# Reshaping a minibinder against a Bacillota N-acetyltransferase

Let's begin with a glycine, the one residue without a side chain. It sat in a strand of our target, an N-acetyltransferase from Bacillota, where it joined two isoleucines and a valine in a nonpolar patch among polar and charged neighbours.

Here was the target: METIRLVKEPEKFRAALYDGTEEIGQCTYVDTRPGVWTLDHTIVDPRYGGRGLAGKLVRAVAEMAREAGVKIIPQCSYARVQFDRKPEYADVYEKE

And here was our 90-residue starting binder: GAAEEVMRVFARELARLLRQFPEEAREVIREVLREMRGRFREVFRRYFRGEEGESEEEREERLRRLLFHLMKLLSELRNRVREKLRRRRQ

Structure prediction before any mutation:
Amino acid sequence: METIRLVKEPEKFRAALYDGTEEIGQCTYVDTRPGVWTLDHTIVDPRYGGRGLAGKLVRAVAEMAREAGVKIIPQCSYARVQFDRKPEYADVYEKE
Amino acid sequence: GAAEEVMRVFARELARLLRQFPEEAREVIREVLREMRGRFREVFRRYFRGEEGESEEEREERLRRLLFHLMKLLSELRNRVREKLRRRRQ
């Protein structure tokens, strides 16, 4: 069984996934304006596809935003779909 | 084709990254790109050309892995530029 770790890396403006020392996924954001981040990329190594890992990355960035007291504009299409479908993101969803 | 799509996405994302920084950052960006040049070249060497006999599914996966690694390098490029700019404010 693979041991995939999710690590919140605020100093790099992302949440990342690792398999051992290998980075196999990330969800990145930019600090667009005070109190608002733009989530611009969610990407997972195709070898690890189909396991819900992109969703875990988006959730982690949403958690980081809550901890920081900011809202998220979901610019990447994957994140936008997640934010639109799941009520768990409503508290951090910035529609602009 | 798929290879052209990957290069278009990469070029678009590089352009978006460059727009995140003011004009004054252009020399810092060039410096970091120069430092990372070998890493970009290795990613292209490893993933851009397929092996003989490769299936279409294998080709598509390889090109998706190319994009994955290029986006990792763009994220690192952004972070290195931010750090160098932060240090210059000292």

Nobody measured binding; every structure and outcome you'll meet was computed.

The binder's third helix lay across the target's strands, setting its Phe68 against that glycine, Gly25, and against Ile24, Ile43, Val44 and Asp45. From the binder's first helix, Glu13 hydrogen-bonded to target His41. A script chose the edits, and each mutant was made from, and compared with, the best so far, which I'll call the working design.

## 1. E60D

E60D was predicted to be tolerated, leaving binding about the same. Neither glutamate nor the shorter aspartate made lasting contact with the target from this spot on the third helix. The working design kept Glu60.

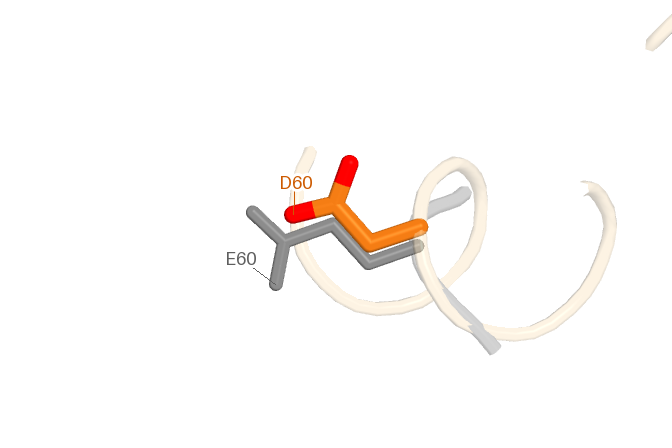
E60D, with the old side chain gray and the new one orange; target residues, blue in these close-ups, were too distant to draw. In every panel, a dashed line is a polar contact in that particular model; the text follows the consensus of the predictions, so the two can differ.

## 2. M71F/K72R

M71F/K72R was predicted to bind better. Like the methionine, binder Phe71 rested on target His41 and Ile43, and it added a backbone hydrogen bond to target Gln26. Binder Arg72 still touched target Glu23 but lost the lysine's hydrogen bond, while binder Arg78 lost its bond to the backbone of target Tyr29.

A rigid ring may have covered the histidine and isoleucine more fully, though neither edit was tested alone. Both were carried forward.

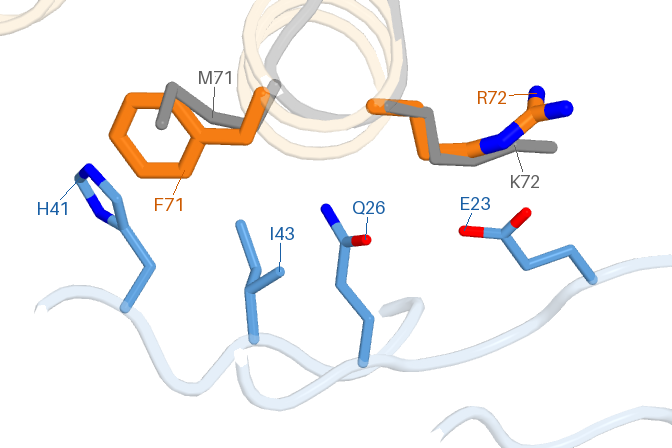
M71F/K72R beside target Glu23, Gln26, His41 and Ile43.

## 3. R16A/F71V

With R16A/F71V, predicted binding became far worse. Binder Val71 reached target His41 but lost Ile43 and the bond to Gln26. On the binder's first helix, Ala16 gave up only a glancing contact with target Gln75, so I suspect the short, branched valine mattered more. Neither edit stayed.

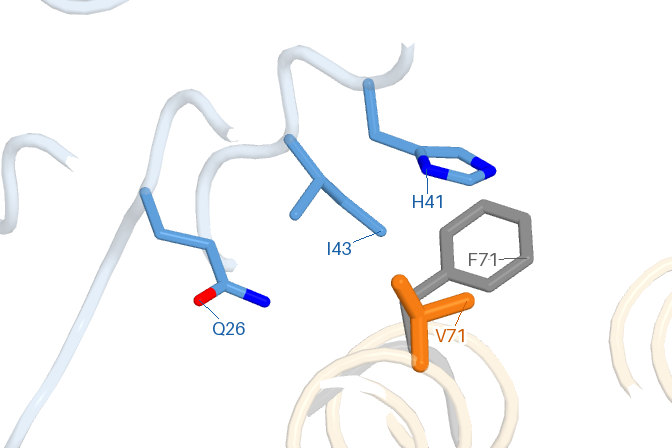
F71V with target Gln26, His41 and Ile43.

## 4. R65F/S75E

R65F/S75E was predicted to be severely damaging and was dropped. The binder could no longer be placed reliably. Its Arg65 had formed a salt bridge with target Asp45 and leaned on the loop residues Pro46 and Arg47, and phenylalanine had no charge to continue that pairing. Binder Ser75 had just grazed target Arg14, Gln26 and Thr28, where glutamate may have lacked room.

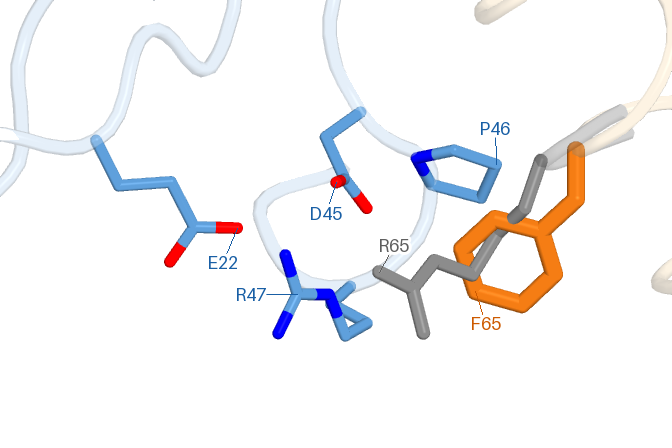
R65F near target Glu22, Asp45, Pro46 and Arg47.

## 5. R65E/N79Q

The R65E/N79Q mutant was predicted to bind worse. Binder Glu65 still touched target Pro46, but now faced Asp45 with a like charge. Binder Gln79 preserved the asparagine's packing and hydrogen bond with target Lys12. That made the charge reversal the likelier cause, and the working design stood.

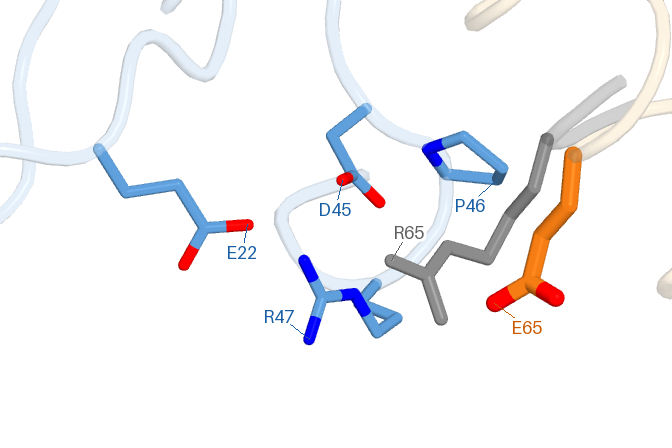
R65E alongside target Glu22, Asp45, Pro46 and Arg47.

## 6. F71S

On its own, F71S was predicted to bind far worse, and no dependable arrangement of the complex emerged. Here we can blame one position. A small, polar serine presumably could not replace the ring's cover over target His41 and Ile43, so the binder kept Phe71.

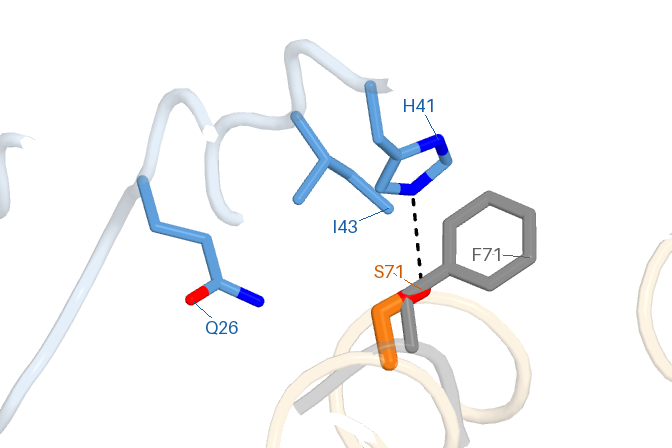
F71S beside target Gln26, His41 and Ile43.

## 7. R64H/R65F/R82P

Together, R64H/R65F/R82P were predicted to be highly damaging and were rejected. The binder's placement became uncertain. Its Arg64 and Arg65 had both touched target Pro46, while its Arg82 had lain on target Phe13 and paired with Asp31. The edits removed two salt-bridging side chains, and proline may also have distorted the helix.

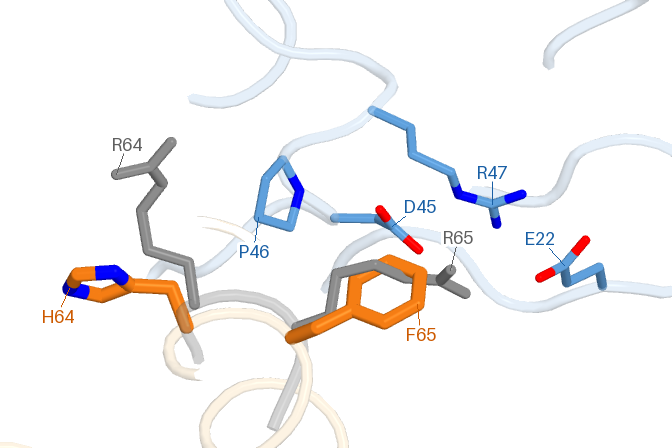
R64H/R65F laid onto the earlier design's pose, with target Glu22, Asp45, Pro46 and Arg47.

## 8. E13R/F71I/R78V

Predicted binding fell sharply with E13R/F71I/R78V, which gave no trustworthy complex. Binder Glu13 and Phe71 had shared target His41, and binder Arg78 had paired with the adjacent target Asp40. Disturbing three partners of one short stretch of strand was probably too much. None of the edits was kept.

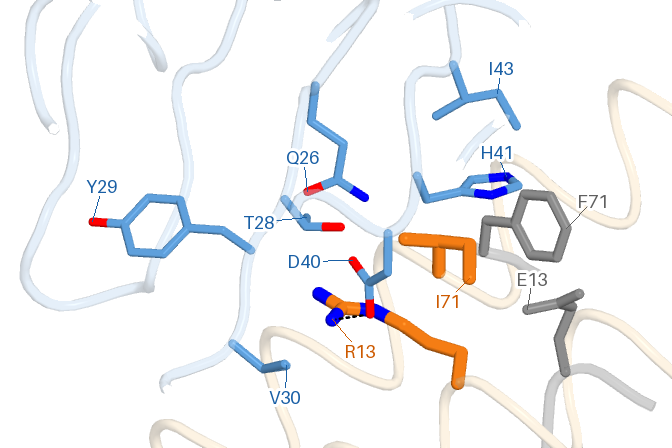
E13R/F71I among target residues including Gln26, Asp40, His41 and Ile43.

## 9. R65H/R82Y

R65H/R82Y was predicted to bind far worse and was set aside. Notice what survived: binder His65 still touched target Pro46, and binder Tyr82 still touched target Phe13. The salt bridges to target Asp45 and Asp31 both disappeared, suggesting that packing alone did not compensate for the lost charges.

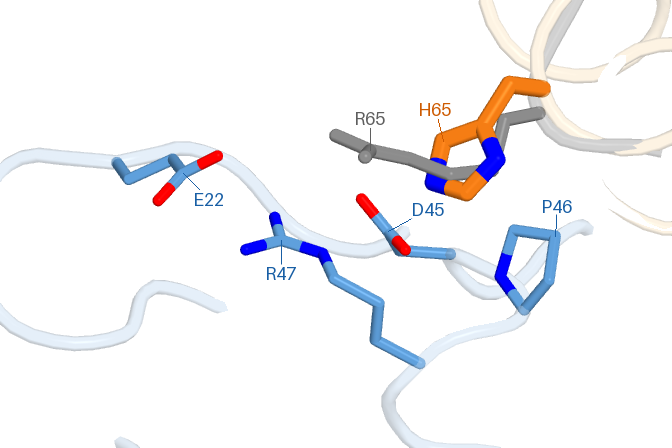
R65H with target Glu22, Asp45, Pro46 and Arg47.

## 10. F71S/R72K

For F71S/R72K, the prediction was much worse binding. Binder Ser71 retained target Ile43 and the backbone bond to Gln26 but lost His41, while binder Lys72 stayed against target Glu23. New hydrogen bonds from binder Gln20 and Arg78 did not rescue the mutant. Given mutant 6, the missing ring was the probable cause, and both edits were discarded.

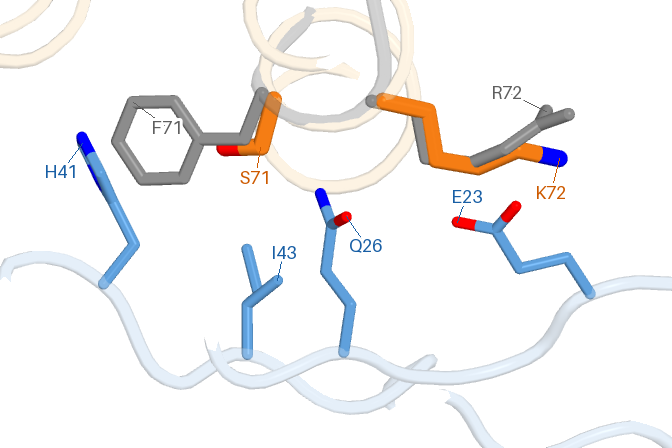
F71S/R72K near target Glu23, Gln26, His41 and Ile43.

## 11. E61M

E61M was predicted to be advantageous. Early in the binder's third helix, Glu61 had only brushed target Pro46 and Arg47, whereas methionine settled against the proline. A flexible, nonpolar side chain plausibly suited that ring better than a carboxylate did. Met61 joined the working design.

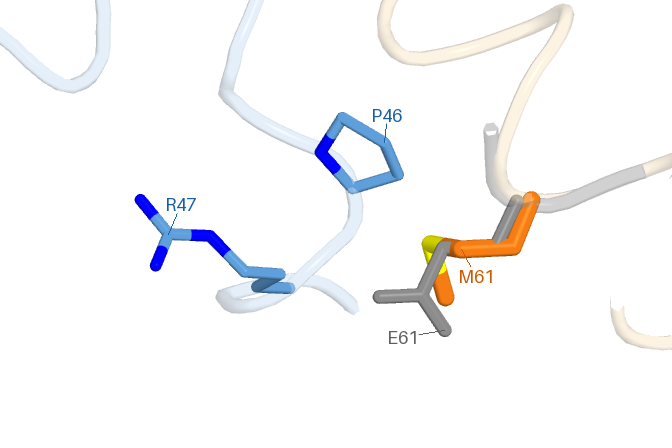
E61M beside target Pro46 and Arg47.

## 12. A2P/R39E/R59E

A2P/R39E/R59E was predicted to bind better, and all three edits were carried forward. They fell one in each binder helix, with no lasting target contact before or after, so the contacts did not explain the gain. An effect on the binder's fold or overall charge was possible.

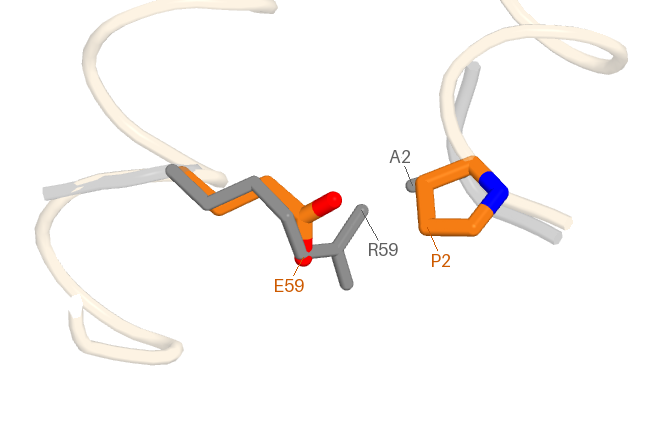
A2P/R59E, with no target residue near enough to draw.

## 13. R78L/N79Q

R78L/N79Q was predicted to be very damaging. Binder Leu78 lost the arginine's salt bridge to target Asp40 and found no other partner. Binder Gln79 remained on target Lys12 and gained a hydrogen bond to its backbone. The lost charge pair seemed the better explanation, and neither edit was retained.

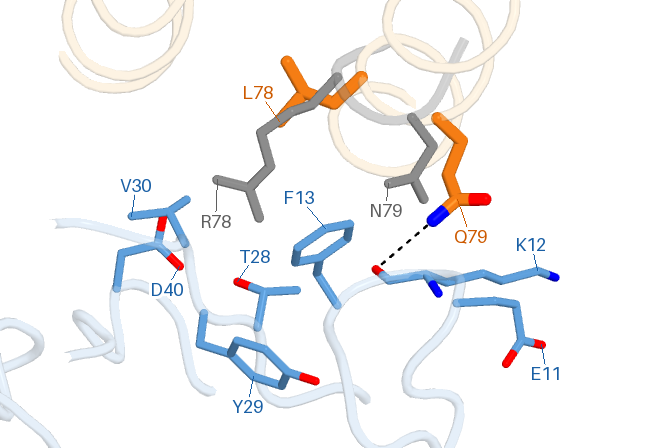
R78L/N79Q among target residues including Lys12, Phe13, Thr28 and Asp40.

## 14. R65K/R78Q/N79F

Far worse binding was predicted for R65K/R78Q/N79F, with no convincing position for the binder. Its Lys65 preserved a positive charge, but its Gln78 could not form a salt bridge with target Asp40, and its Phe79 put bulk where asparagine had met target Lys12. Any of these may have contributed, and the working design was unchanged.

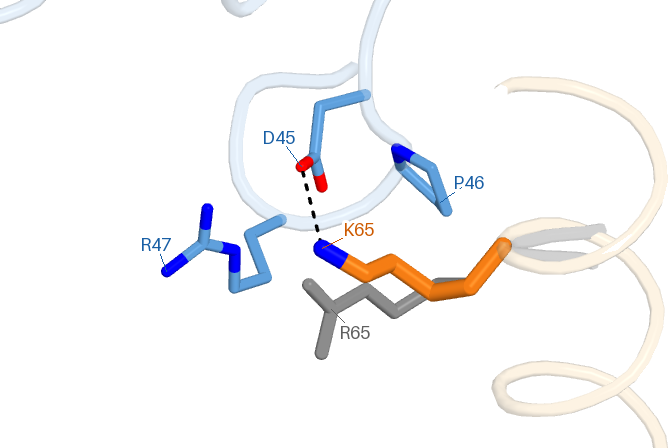
R65K with target Asp45, Pro46 and Arg47.

## 15. L18A/E51P

The pair L18A/E51P was predicted to be advantageous and entered the working design. Binder position 18 lay in the first helix and position 51 in a loop. Neither engaged the target before or after, so contacts offered no explanation. Proline might have stiffened the loop, but that is conjecture.

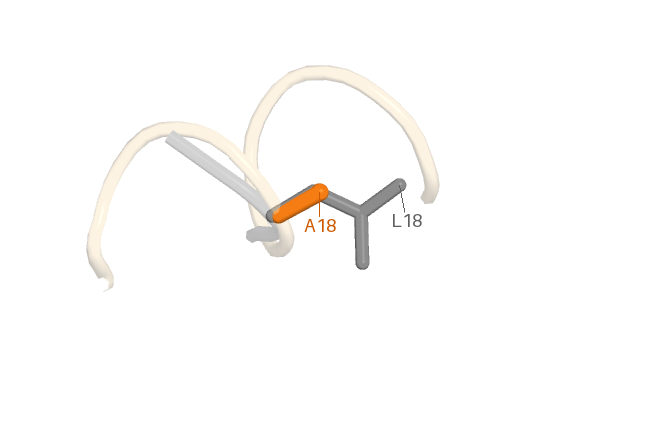
L18A, with no target residue within drawing distance.

## 16. R65Y/F68N/R82Y

R65Y/F68N/R82Y was predicted to bind much worse, leaving the complex ill defined, and was dropped. Remember the glycine: binder Phe68 had covered the patch around target Gly25, for which a small, polar asparagine seemed a poor match. The tyrosines also replaced the arginines facing target Asp45 and Phe13, so the blame could not be assigned.

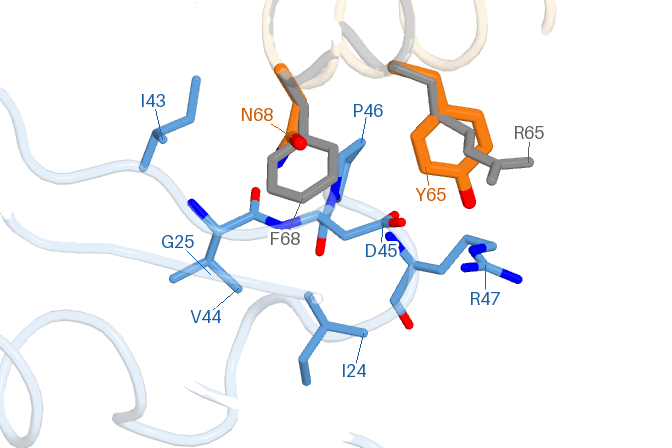
R65Y/F68N laid onto the earlier design's pose, with target residues including Ile24, Gly25, Ile43 and Asp45.

## 17. M61E/F71R

M61E/F71R was predicted to be strongly damaging. Binder Glu61 undid an earlier gain, again just skimming target Pro46, and binder Arg71 touched target Ile43 but not His41. Elsewhere, binder Arg64 left target Pro46, and binder Arg78 traded its salt bridge with target Asp40 for bonds to the target's backbone. The helix may have shifted, and the edits were rejected.

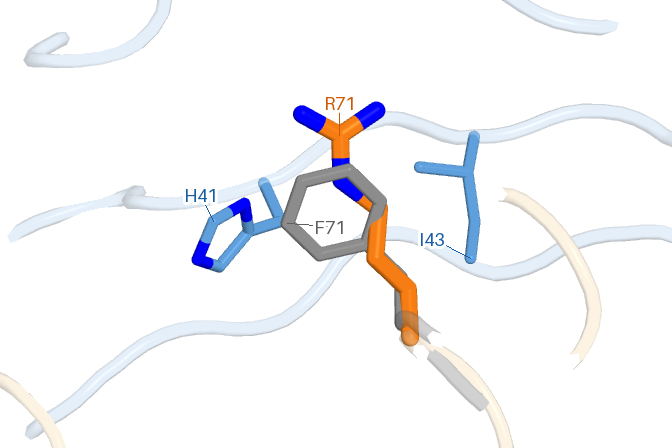
F71R beside target His41 and Ile43.

## 18. F68Y/S75R/R78V

With F68Y/S75R/R78V, the binder was predicted to bind far worse and could not be positioned with confidence. Its Tyr68 added a hydroxyl to the ring that had covered the nonpolar patch. Its bulky Arg75 replaced a serine bonded to target Gln26, and its Val78 could not reproduce the bonds to target Thr28 and Asp40. Each was a plausible cause, and none was kept.

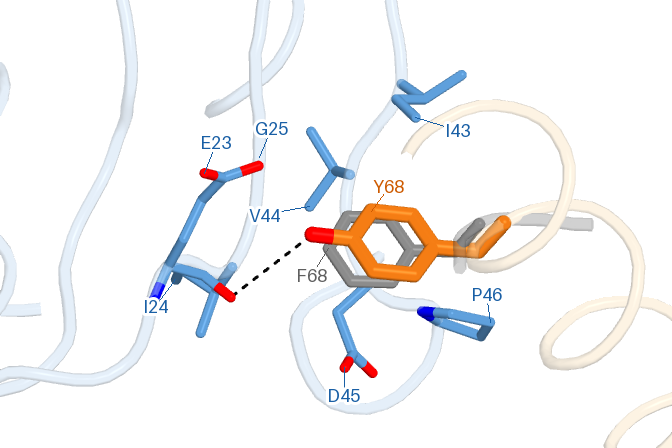
F68Y among target residues including Ile24, Gly25, Ile43 and Val44.

## What this target wanted

The best design was mutant 15, carrying A2P/L18A/R39E/E51P/R59E/E61M/M71F/K72R. It was predicted to bind far better than the start, through a confidently modelled interface.

Its sequence was: GPAEEVMRVFARELARLARQFPEEAREVIREVLREMRGEFREVFRRYFRGPEGESEEEEEMRLRRLLFHLFRLLSELRNRVREKLRRRRQ

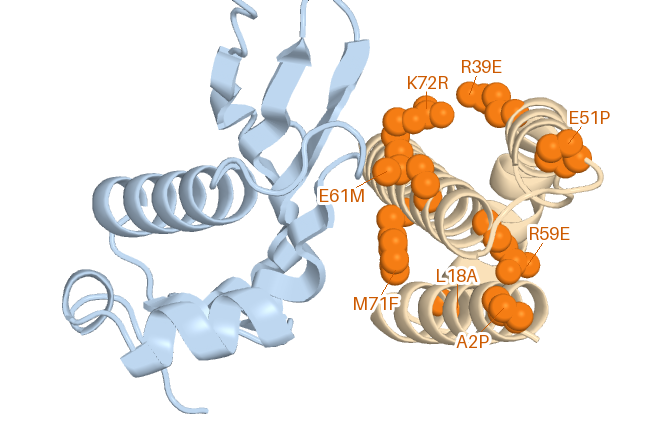
The whole final complex, with the target pale blue, the binder pale orange and side chains that differed from the start as orange spheres.

So what should you take away? The predictions favored a helix with two central phenylalanines: binder Phe68 over the patch around target Gly25, and binder Phe71 against target His41 and Ile43. They also favored a nonpolar binder Met61 on target Pro46. Single edits supported positions 61 and 71, whereas position 68 only ever changed in company.

Around that core, the predictions favored binder Arg65 and Arg78 opposite target Asp45 and Asp40, again on evidence from combined edits. The binder also kept Glu13 on target His41, a small Ser75 on target Gln26, Asn79 on target Lys12 and Arg82 on target Phe13, although the salt bridge to target Asp31 did not persist.

The predictions argued against small or charged replacements for the binder's Phe71, and every mutant that gave up its Arg65 or Arg78 fared worse. They favored keeping those rings and charges in place, while leaving room for gains away from the interface.